The target is bacterial 6-carboxy-5,6,7,8-tetrahydropterin synthase.

Target sequence: MTLQIVLARKEHFCASHRLYNPDCDEEWNRHTYGPCSNPNGHGHNYFIEVYVAGITDPLTGMVMNLTDLKKILQTVILDNVDHKHLNLDVPFLQGIIPTTENVANAFWKELDPHFPNGSLKKLVLHETDKNWVEISR

Starting minibinder sequence: DEDEEFNKKAFEIQKELVKLMQKLAKEGLAKELRIDLEMDEDGEGPEAEISVELDDKVSKKDKERVDSLIEELEDLLN

In silico complex, binder last:
């Protein structure tokens, strides 16, 4: 007797970043990341998708309030990254090389505690129309 | 404030829709409720798209009630 309830929210943000490992020299970084290691950075229009599903709350019968999903994504992620430099302006990315994979994983770690037990099911982060990362539970 | 009151209205409609869908699921007549929220790139603002998976045996009355709740919730979210 279990209804599947799926809530999805899709948002976009713009941010700049640099792919650079400070433990390696400039030649290694240039060889490894190429143009993405440009010291002045570069930017993308990111697209993020968040999917929430799971066991309903006995009191409300819902996985989550739709406005709470909006607020969580806005306050936990978008307010911290939109129009920001991912290497410099985002505390939860400090010390992380901001590849799409690492950024997506960091977003997952920041978001997951805000959702009822295991209800965050999937996160998709698009760096471009052709480059994306999917994390699922 | 007015945004808080509007959010409470949407929440009440969401609860009613989920309650009906759970009743139908208990009867073996519903499997899924899906709510997708995204910006409409063609410029009319955010779009909510709500879809359900209902068995063909669902009464017309129940289907009309589900459809009505979906429409009302989409109106509040869009």
């Amino acid at each position: 007797m279990t209804l599947q309830i799926v809530l999805a929210r899709k948002e976009h943000f713009c941010a700049s970043h640099r792919l650079y490992n400070p433990d390696c020299d400039e030649e290694w970084n240039r060889h490894t990341y190429g143009p993405c290691s440009n010291p002045n950075g570069h930017g993308h229009n990111y697209f993020i998708e968040v999917y929430v599903a799971g066991i309903t709350d006995p009191l409300t019968g819902m996985v989550m309030n739709l406005t709470d999903l909006k607020k969580i994504l806005q306050t936990v992620i978008l307010d911290n990254v939109d129009h920001k430099h991912l290497n410099l302006d985002v505390p939860f990315l400090q010390g992380i090389i901001p590849t799409t994979e690492n950024v997506a994983n960091a977003f997952w770690k920041e978001l997951d505690p805000h959702f009822p037990n295991g209800s965050l099911k999937k996160l998709v982060l698009h760096e471009t129309d052709k480059n994306w990362v999917e994390i699922s539970r | 404030d007015e945004d808080e009151e509007f959010n409470k209205k949407a929440f009440e409609i969401q609860k009613e829709l989920v309650k009906l869908m759970q009743k139908l699921a208990k009867e073996g007549l519903a499997k899924e409720l899906r709510i997708d929220l995204e910006m409409d790139e063609d410029g009319e603002g955010p779009e909510a798209e709500i879809s359900v998976e209902l068995d063909d045996k669902v009464s017309k009355k129940d289907k009309e009630r589900v459809d009505s709740l979906i429409e009302e919730l989409e109106d509040l979210l869009n």

None of these binders has been made or assayed, and all structures and effects on binding are computed predictions.

Mutating binder arginine 34 to asparagine and leucine 77 to isoleucine weakens predicted binding. In the starting design, Arg34 on the first strand rests against target Val6, and Leu77 in the second helix against target Leu66. The mutant cannot be placed reliably on the target, and the effects of the two mutations cannot be separated. Neither is kept.

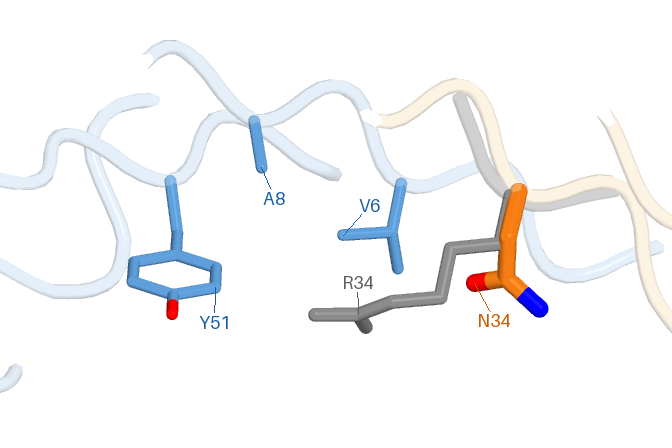
Arginine 34 to asparagine near target Val6, Ala8 and Tyr51, with the old side chain in gray, the new one in orange and target residues in blue. Each close-up shows one of several predicted models, with close polar atoms joined by dashes; the text counts only contacts that most of the models share.

The aspartate 36 to asparagine mutant is predicted to bind about as well as the starting design. Either side chain at this strand position only grazes target Ala8, which may explain why its charge matters little. A salt bridge between binder Glu38 and target Lys10 disappears without evident cost. Asp36 stays.

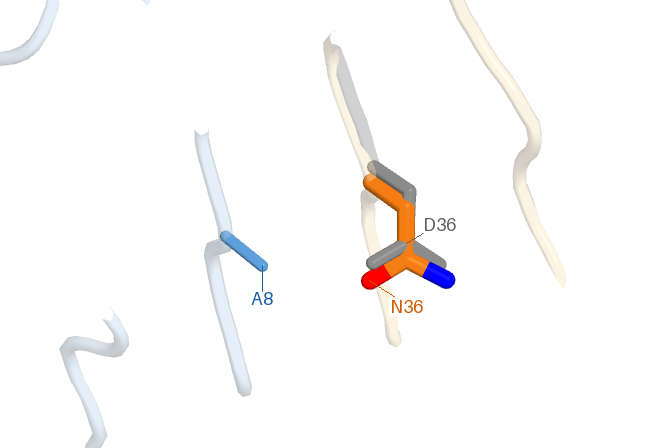
Aspartate 36 to asparagine, beside target Ala8.

Against the same reference, leucine 33 to asparagine gives far worse predicted binding. The backbone of Leu33 hydrogen-bonds to target Gln4 and Val6, helping to pair the binder's strand with the target's. With asparagine, no dependable binding arrangement emerges. A small polar side chain may support this pairing poorly, and leucine is retained.

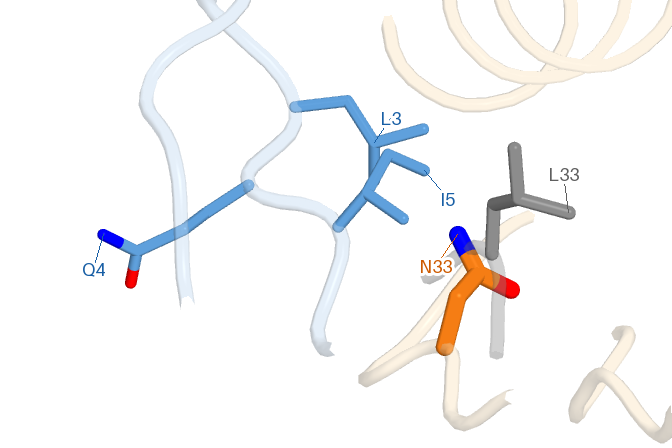
Leucine 33 to asparagine, with target Leu3, Gln4 and Ile5.

With methionine 21 to alanine, modelled binding is essentially preserved. Both residues contact target Leu3 from the binder's first helix, so the long methionine side chain appears dispensable. The starting design remains the best so far.

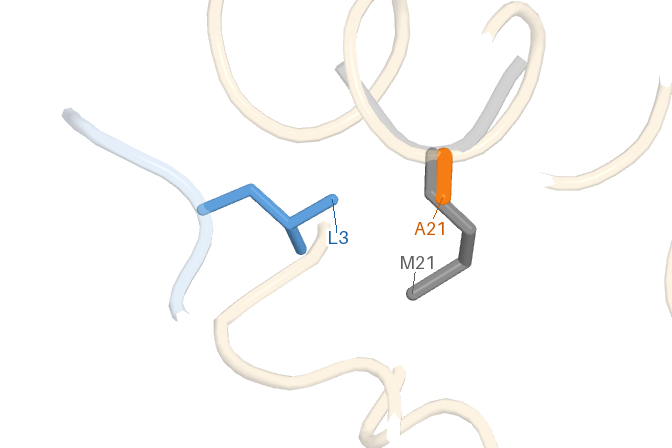
Methionine 21 to alanine, next to target Leu3.

Leucine 37 to tryptophan, together with glutamate 41 to arginine, strengthens predicted binding. Trp37 keeps the strand's backbone hydrogen bonds to target Ala8 and Lys10 and the packing against Arg9 and Leu66, while its larger ring also reaches Thr67 and Lys70 on a target helix. In the binder's loop, Arg41 brushes target His12, where Glu41 had no consistent partner. The Glu38 salt bridge and the Leu77 contact with target Leu66 are lost. The added reach of tryptophan is a plausible cause of the gain, although this mutant alone cannot show it. Both mutations are carried forward.

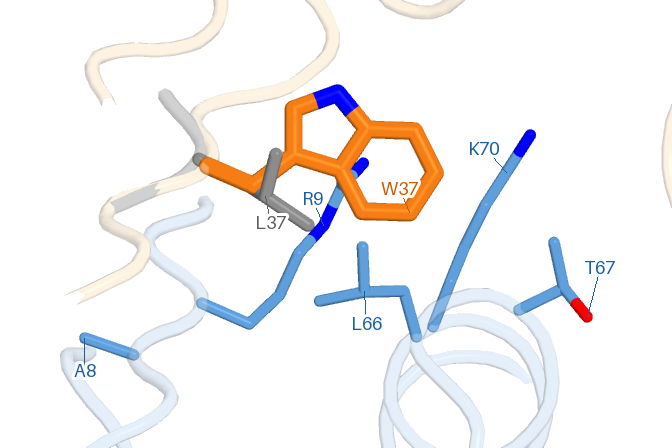
Leucine 37 to tryptophan, among target Ala8, Arg9, Leu66, Thr67 and Lys70.

The alanine 25 to valine mutant is predicted to be a far worse binder than the best design so far. Ala25 in the first helix lies against target Leu3, whereas the valine mutant has no well-defined position on the target. A branched side chain may crowd this spot or destabilize the helix. Alanine stays.

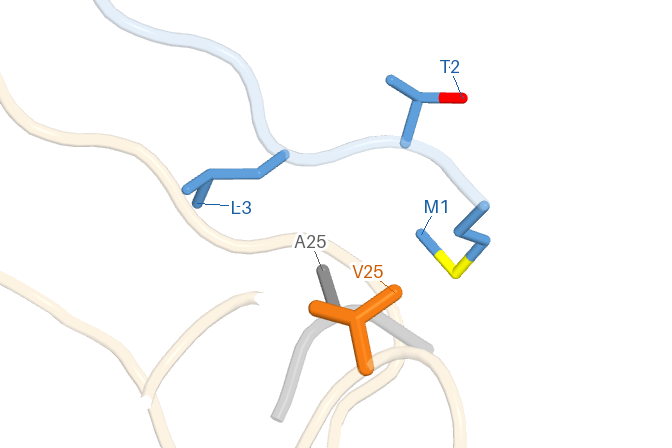
Alanine 25 to valine, near target Met1, Thr2 and Leu3.

Relative to the best design so far, tryptophan 37 to phenylalanine is computed to bind worse. Phe37 preserves the backbone pairing and the contacts with target Arg9 and Leu66 but falls short of Thr67 and Lys70. Binder Val18 also loses contact with target Met62. An aromatic ring alone seems insufficient, and Trp37 is retained.

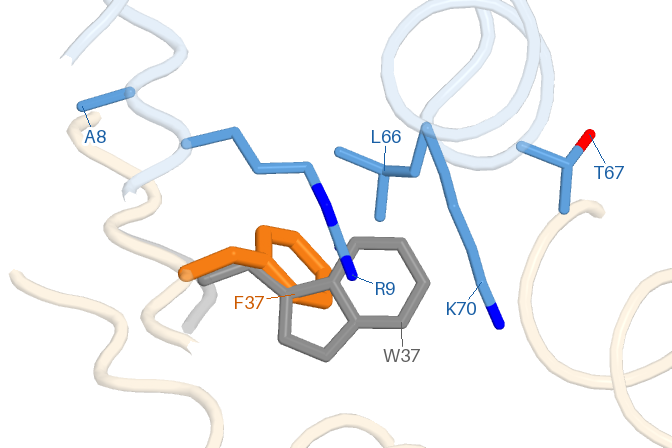
Tryptophan 37 to phenylalanine, with target Ala8, Arg9, Leu66, Thr67 and Lys70.

For lysine 15 to glutamate, predicted binding is about the same. This helix position makes only glancing contact with target Thr60 and Met62 before and after, consistent with its tolerance of a reversed charge. The mutation is not adopted.

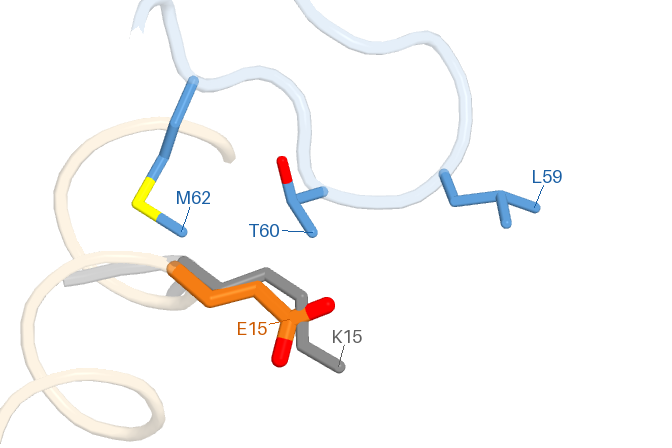
Lysine 15 to glutamate, near target Leu59, Thr60 and Met62.

Returning tryptophan 37 to leucine weakens predicted binding. Leucine holds the backbone bonds and still meets target Arg9 and Leu66, but Thr67 and Lys70 are given up, and a new contact between binder Met39 and target His12 does not compensate. Because Arg41 is still present, this mutant isolates a contribution from tryptophan, which stays.

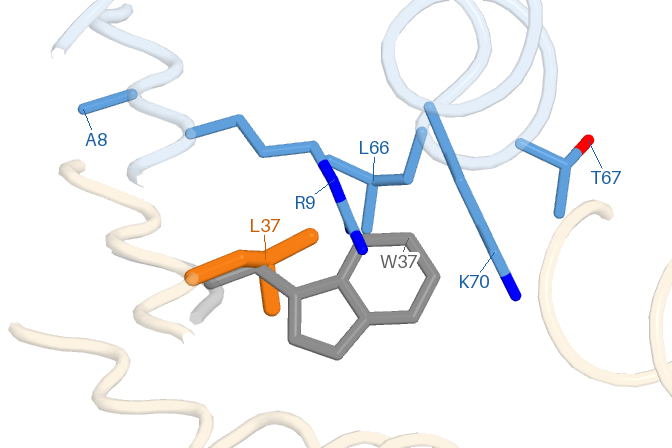
Tryptophan 37 to leucine, with target Ala8, Arg9, Leu66, Thr67 and Lys70.

The methionine 39 to glutamate mutant is a better predicted binder than the best design so far. Met39, in the loop after the first strand, simply lies against target Arg9. Glu39 forms a salt bridge with that arginine, adds a backbone hydrogen bond to target Lys10 and contacts target Glu11. The charge pairing and longer backbone pairing presumably outweigh repulsion from Glu11. Glu39 is carried forward.

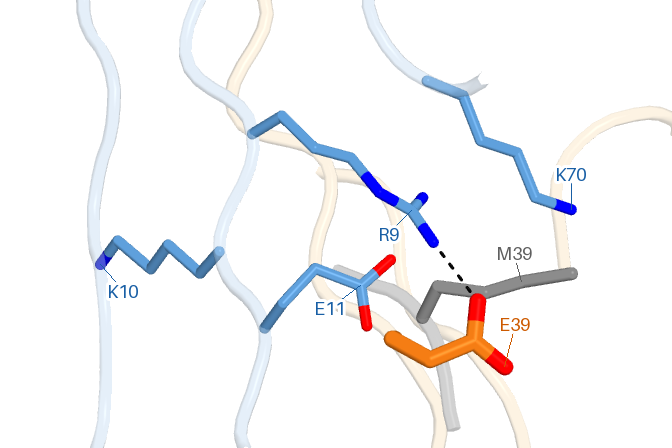
Methionine 39 to glutamate, with target Arg9, Lys10, Glu11 and Lys70.

Against this new reference, glycine 28 to asparagine combined with tryptophan 37 to phenylalanine gives far worse predicted binding. Loop residue 28 scarcely meets target Met1 in either form. Phe37 keeps its backbone bonds and target Arg9 but loses Leu66, Thr67 and Lys70, while binder Leu77 regains Leu66. The drop exceeds that seen earlier with phenylalanine alone, perhaps because the loop needs glycine's flexibility, but Asn28 is not examined separately. Both mutations are discarded.

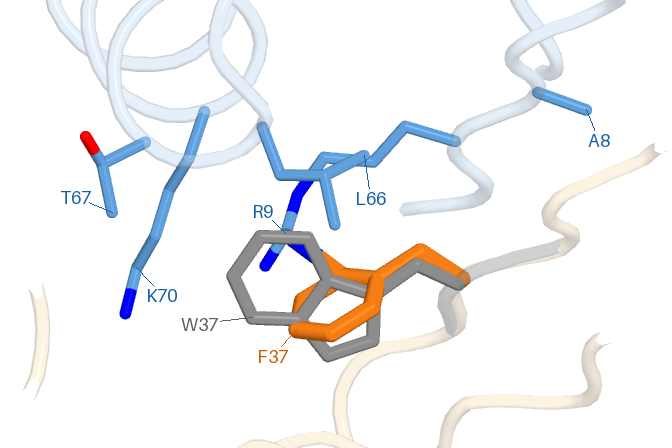
Tryptophan 37 to phenylalanine in the double mutant with Asn28, shown with target Ala8, Arg9, Leu66, Thr67 and Lys70.

With phenylalanine 11 to leucine and isoleucine 35 to tyrosine, modelled binding is roughly preserved. In the first helix, Leu11 keeps target Met62 but loses Asn65. On the strand, Tyr35 reproduces the backbone bonds of isoleucine to target Val6 and Ala8 and its packing against Leu7 and Leu66. Both positions seem to allow some variation, unless the effects cancel. Neither mutation is kept.

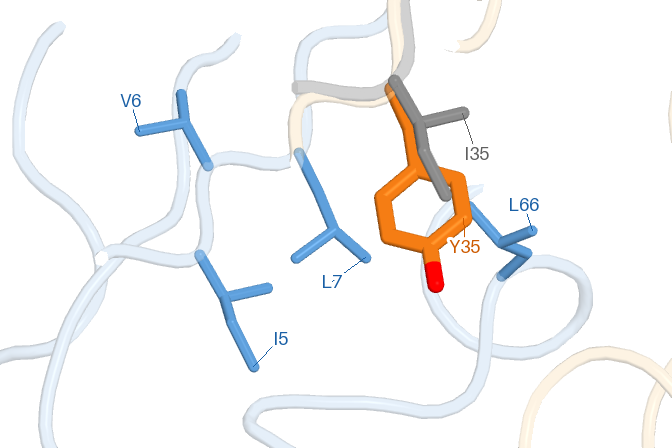
Isoleucine 35 to tyrosine, with target Ile5, Val6, Leu7 and Leu66.

Glutamate 32 to leucine, paired with tryptophan 37 to phenylalanine, weakens predicted binding. Leu32 settles against target Gln4, which the strand's glutamate only skims. Phe37 again loses target Leu66, Thr67 and Lys70; binder Leu77 picks up Leu66, and binder Glu39 no longer rests on target Glu11. The loss of tryptophan could account for the result, leaving the effect of Leu32 uncertain. The pair is set aside.

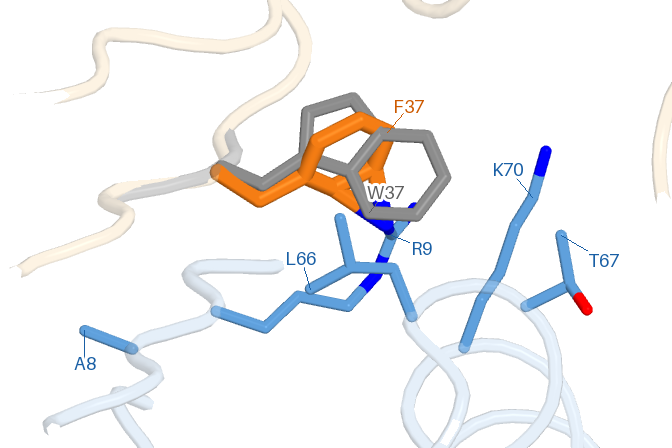
Tryptophan 37 to phenylalanine in the double mutant with Leu32, shown with target Ala8, Arg9, Leu66, Thr67 and Lys70.

The valine 18 to threonine mutant is predicted to bind better than the best design so far. In the first helix, Val18 contacts target Ile5, whereas Thr18 contacts target Met62. Threonine has a similar shape but carries a hydroxyl in place of a methyl. No new hydrogen bond is apparent, and the contacts do not readily explain the gain. Thr18 is carried forward.

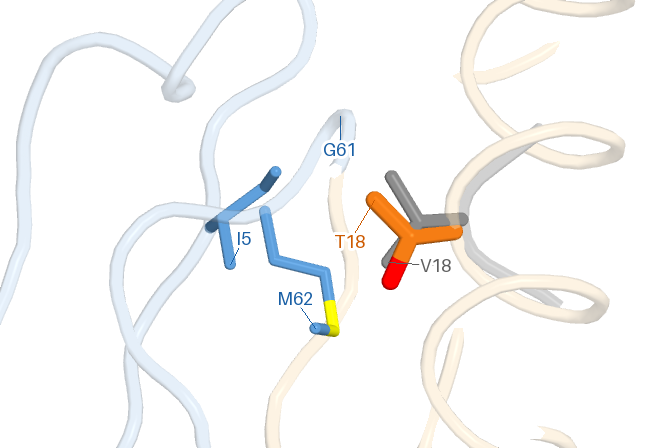
Valine 18 to threonine, with target Ile5, Gly61 and Met62.

Compared with the Thr18 design, glutamate 32 to glutamine gives about equivalent predicted binding. The neutral side chain sits more firmly against target Gln4, while glutamate only grazes Leu3 and Gln4. Closer contact here apparently adds little, and Glu32 stays.

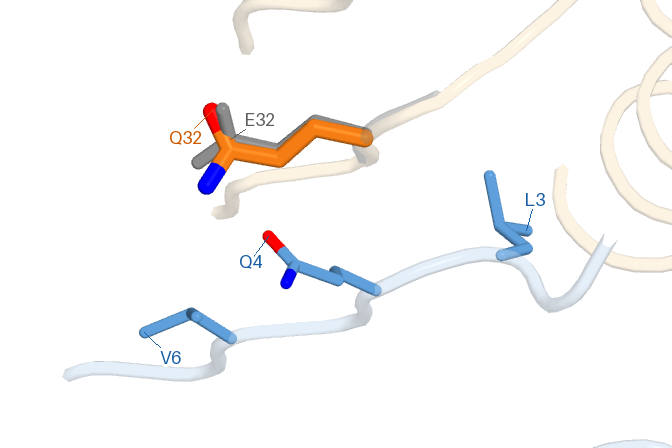
Glutamate 32 to glutamine, near target Leu3, Gln4 and Val6.

With leucine 33 to tyrosine, predicted binding is greatly diminished. Tyr33 keeps the backbone bonds to target Gln4 and Val6 and adds packing against Leu3 and Ile5, while binder Gln22 gains a hydrogen bond to the backbone of target Gly61. These additions do not explain the decline. Since asparagine also fares badly, the position may need a nonpolar side chain of about leucine's size. Leu33 is retained.

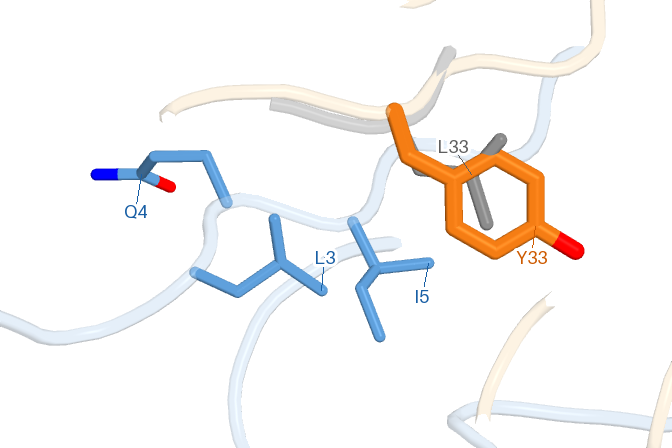
Leucine 33 to tyrosine, with target Leu3, Gln4 and Ile5.

The best design overall carries valine 18 to threonine, leucine 37 to tryptophan, methionine 39 to glutamate and glutamate 41 to arginine. It is predicted to bind far better than the starting design, with a confidently modelled interface.

Final sequence: DEDEEFNKKAFEIQKELTKLMQKLAKEGLAKELRIDWEEDRDGEGPEAEISVELDDKVSKKDKERVDSLIEELEDLLN

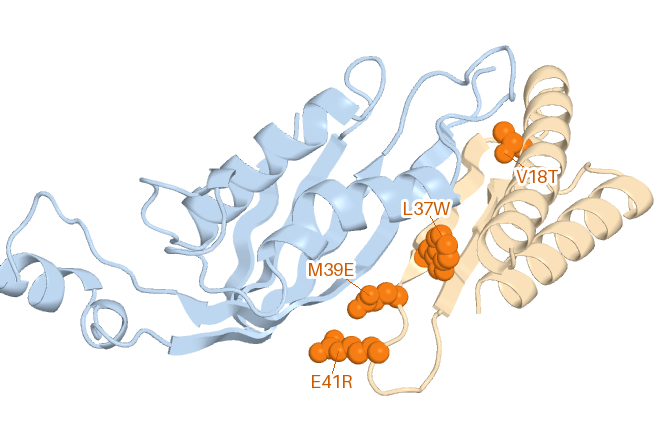
The final complex, with the target in pale blue, the binder in pale orange and the side chains that differ from the start as orange spheres.

For this target, the predictions favor a binder strand that pairs through its backbone with target Gln4, Val6, Ala8 and Lys10, using binder positions 31, 33, 35, 37 and 39. Position 33 does best with leucine, and position 35 appears to accept isoleucine or tyrosine against target Leu7 and Leu66. Position 37 favors tryptophan, which spans from target Arg9 to Leu66, Thr67 and Lys70. Glutamate is preferred to methionine at position 39, although its salt bridge to target Arg9 is not evident in the final model, where its backbone bond persists.

The first helix supplies the rest of the interface. Binder Phe6 and Asn7 meet target Thr67, Phe11 and Thr18 cover target Met62, and Gln14 hydrogen-bonds to the backbone of target Met64 and Leu66. Binder Met21, Gln22 and Ala25 lie against target Leu3. Threonine is favored over valine at position 18, and position 25 appears to need a small residue.

The predictions argue against asparagine or tyrosine at position 33, valine at 25, and leucine or phenylalanine at 37. Replacing Gly28, Arg34 or Leu77 calls for caution, though each is changed only alongside another mutation. The single mutations at positions 15, 21, 32 and 36 offer no clear predicted gain.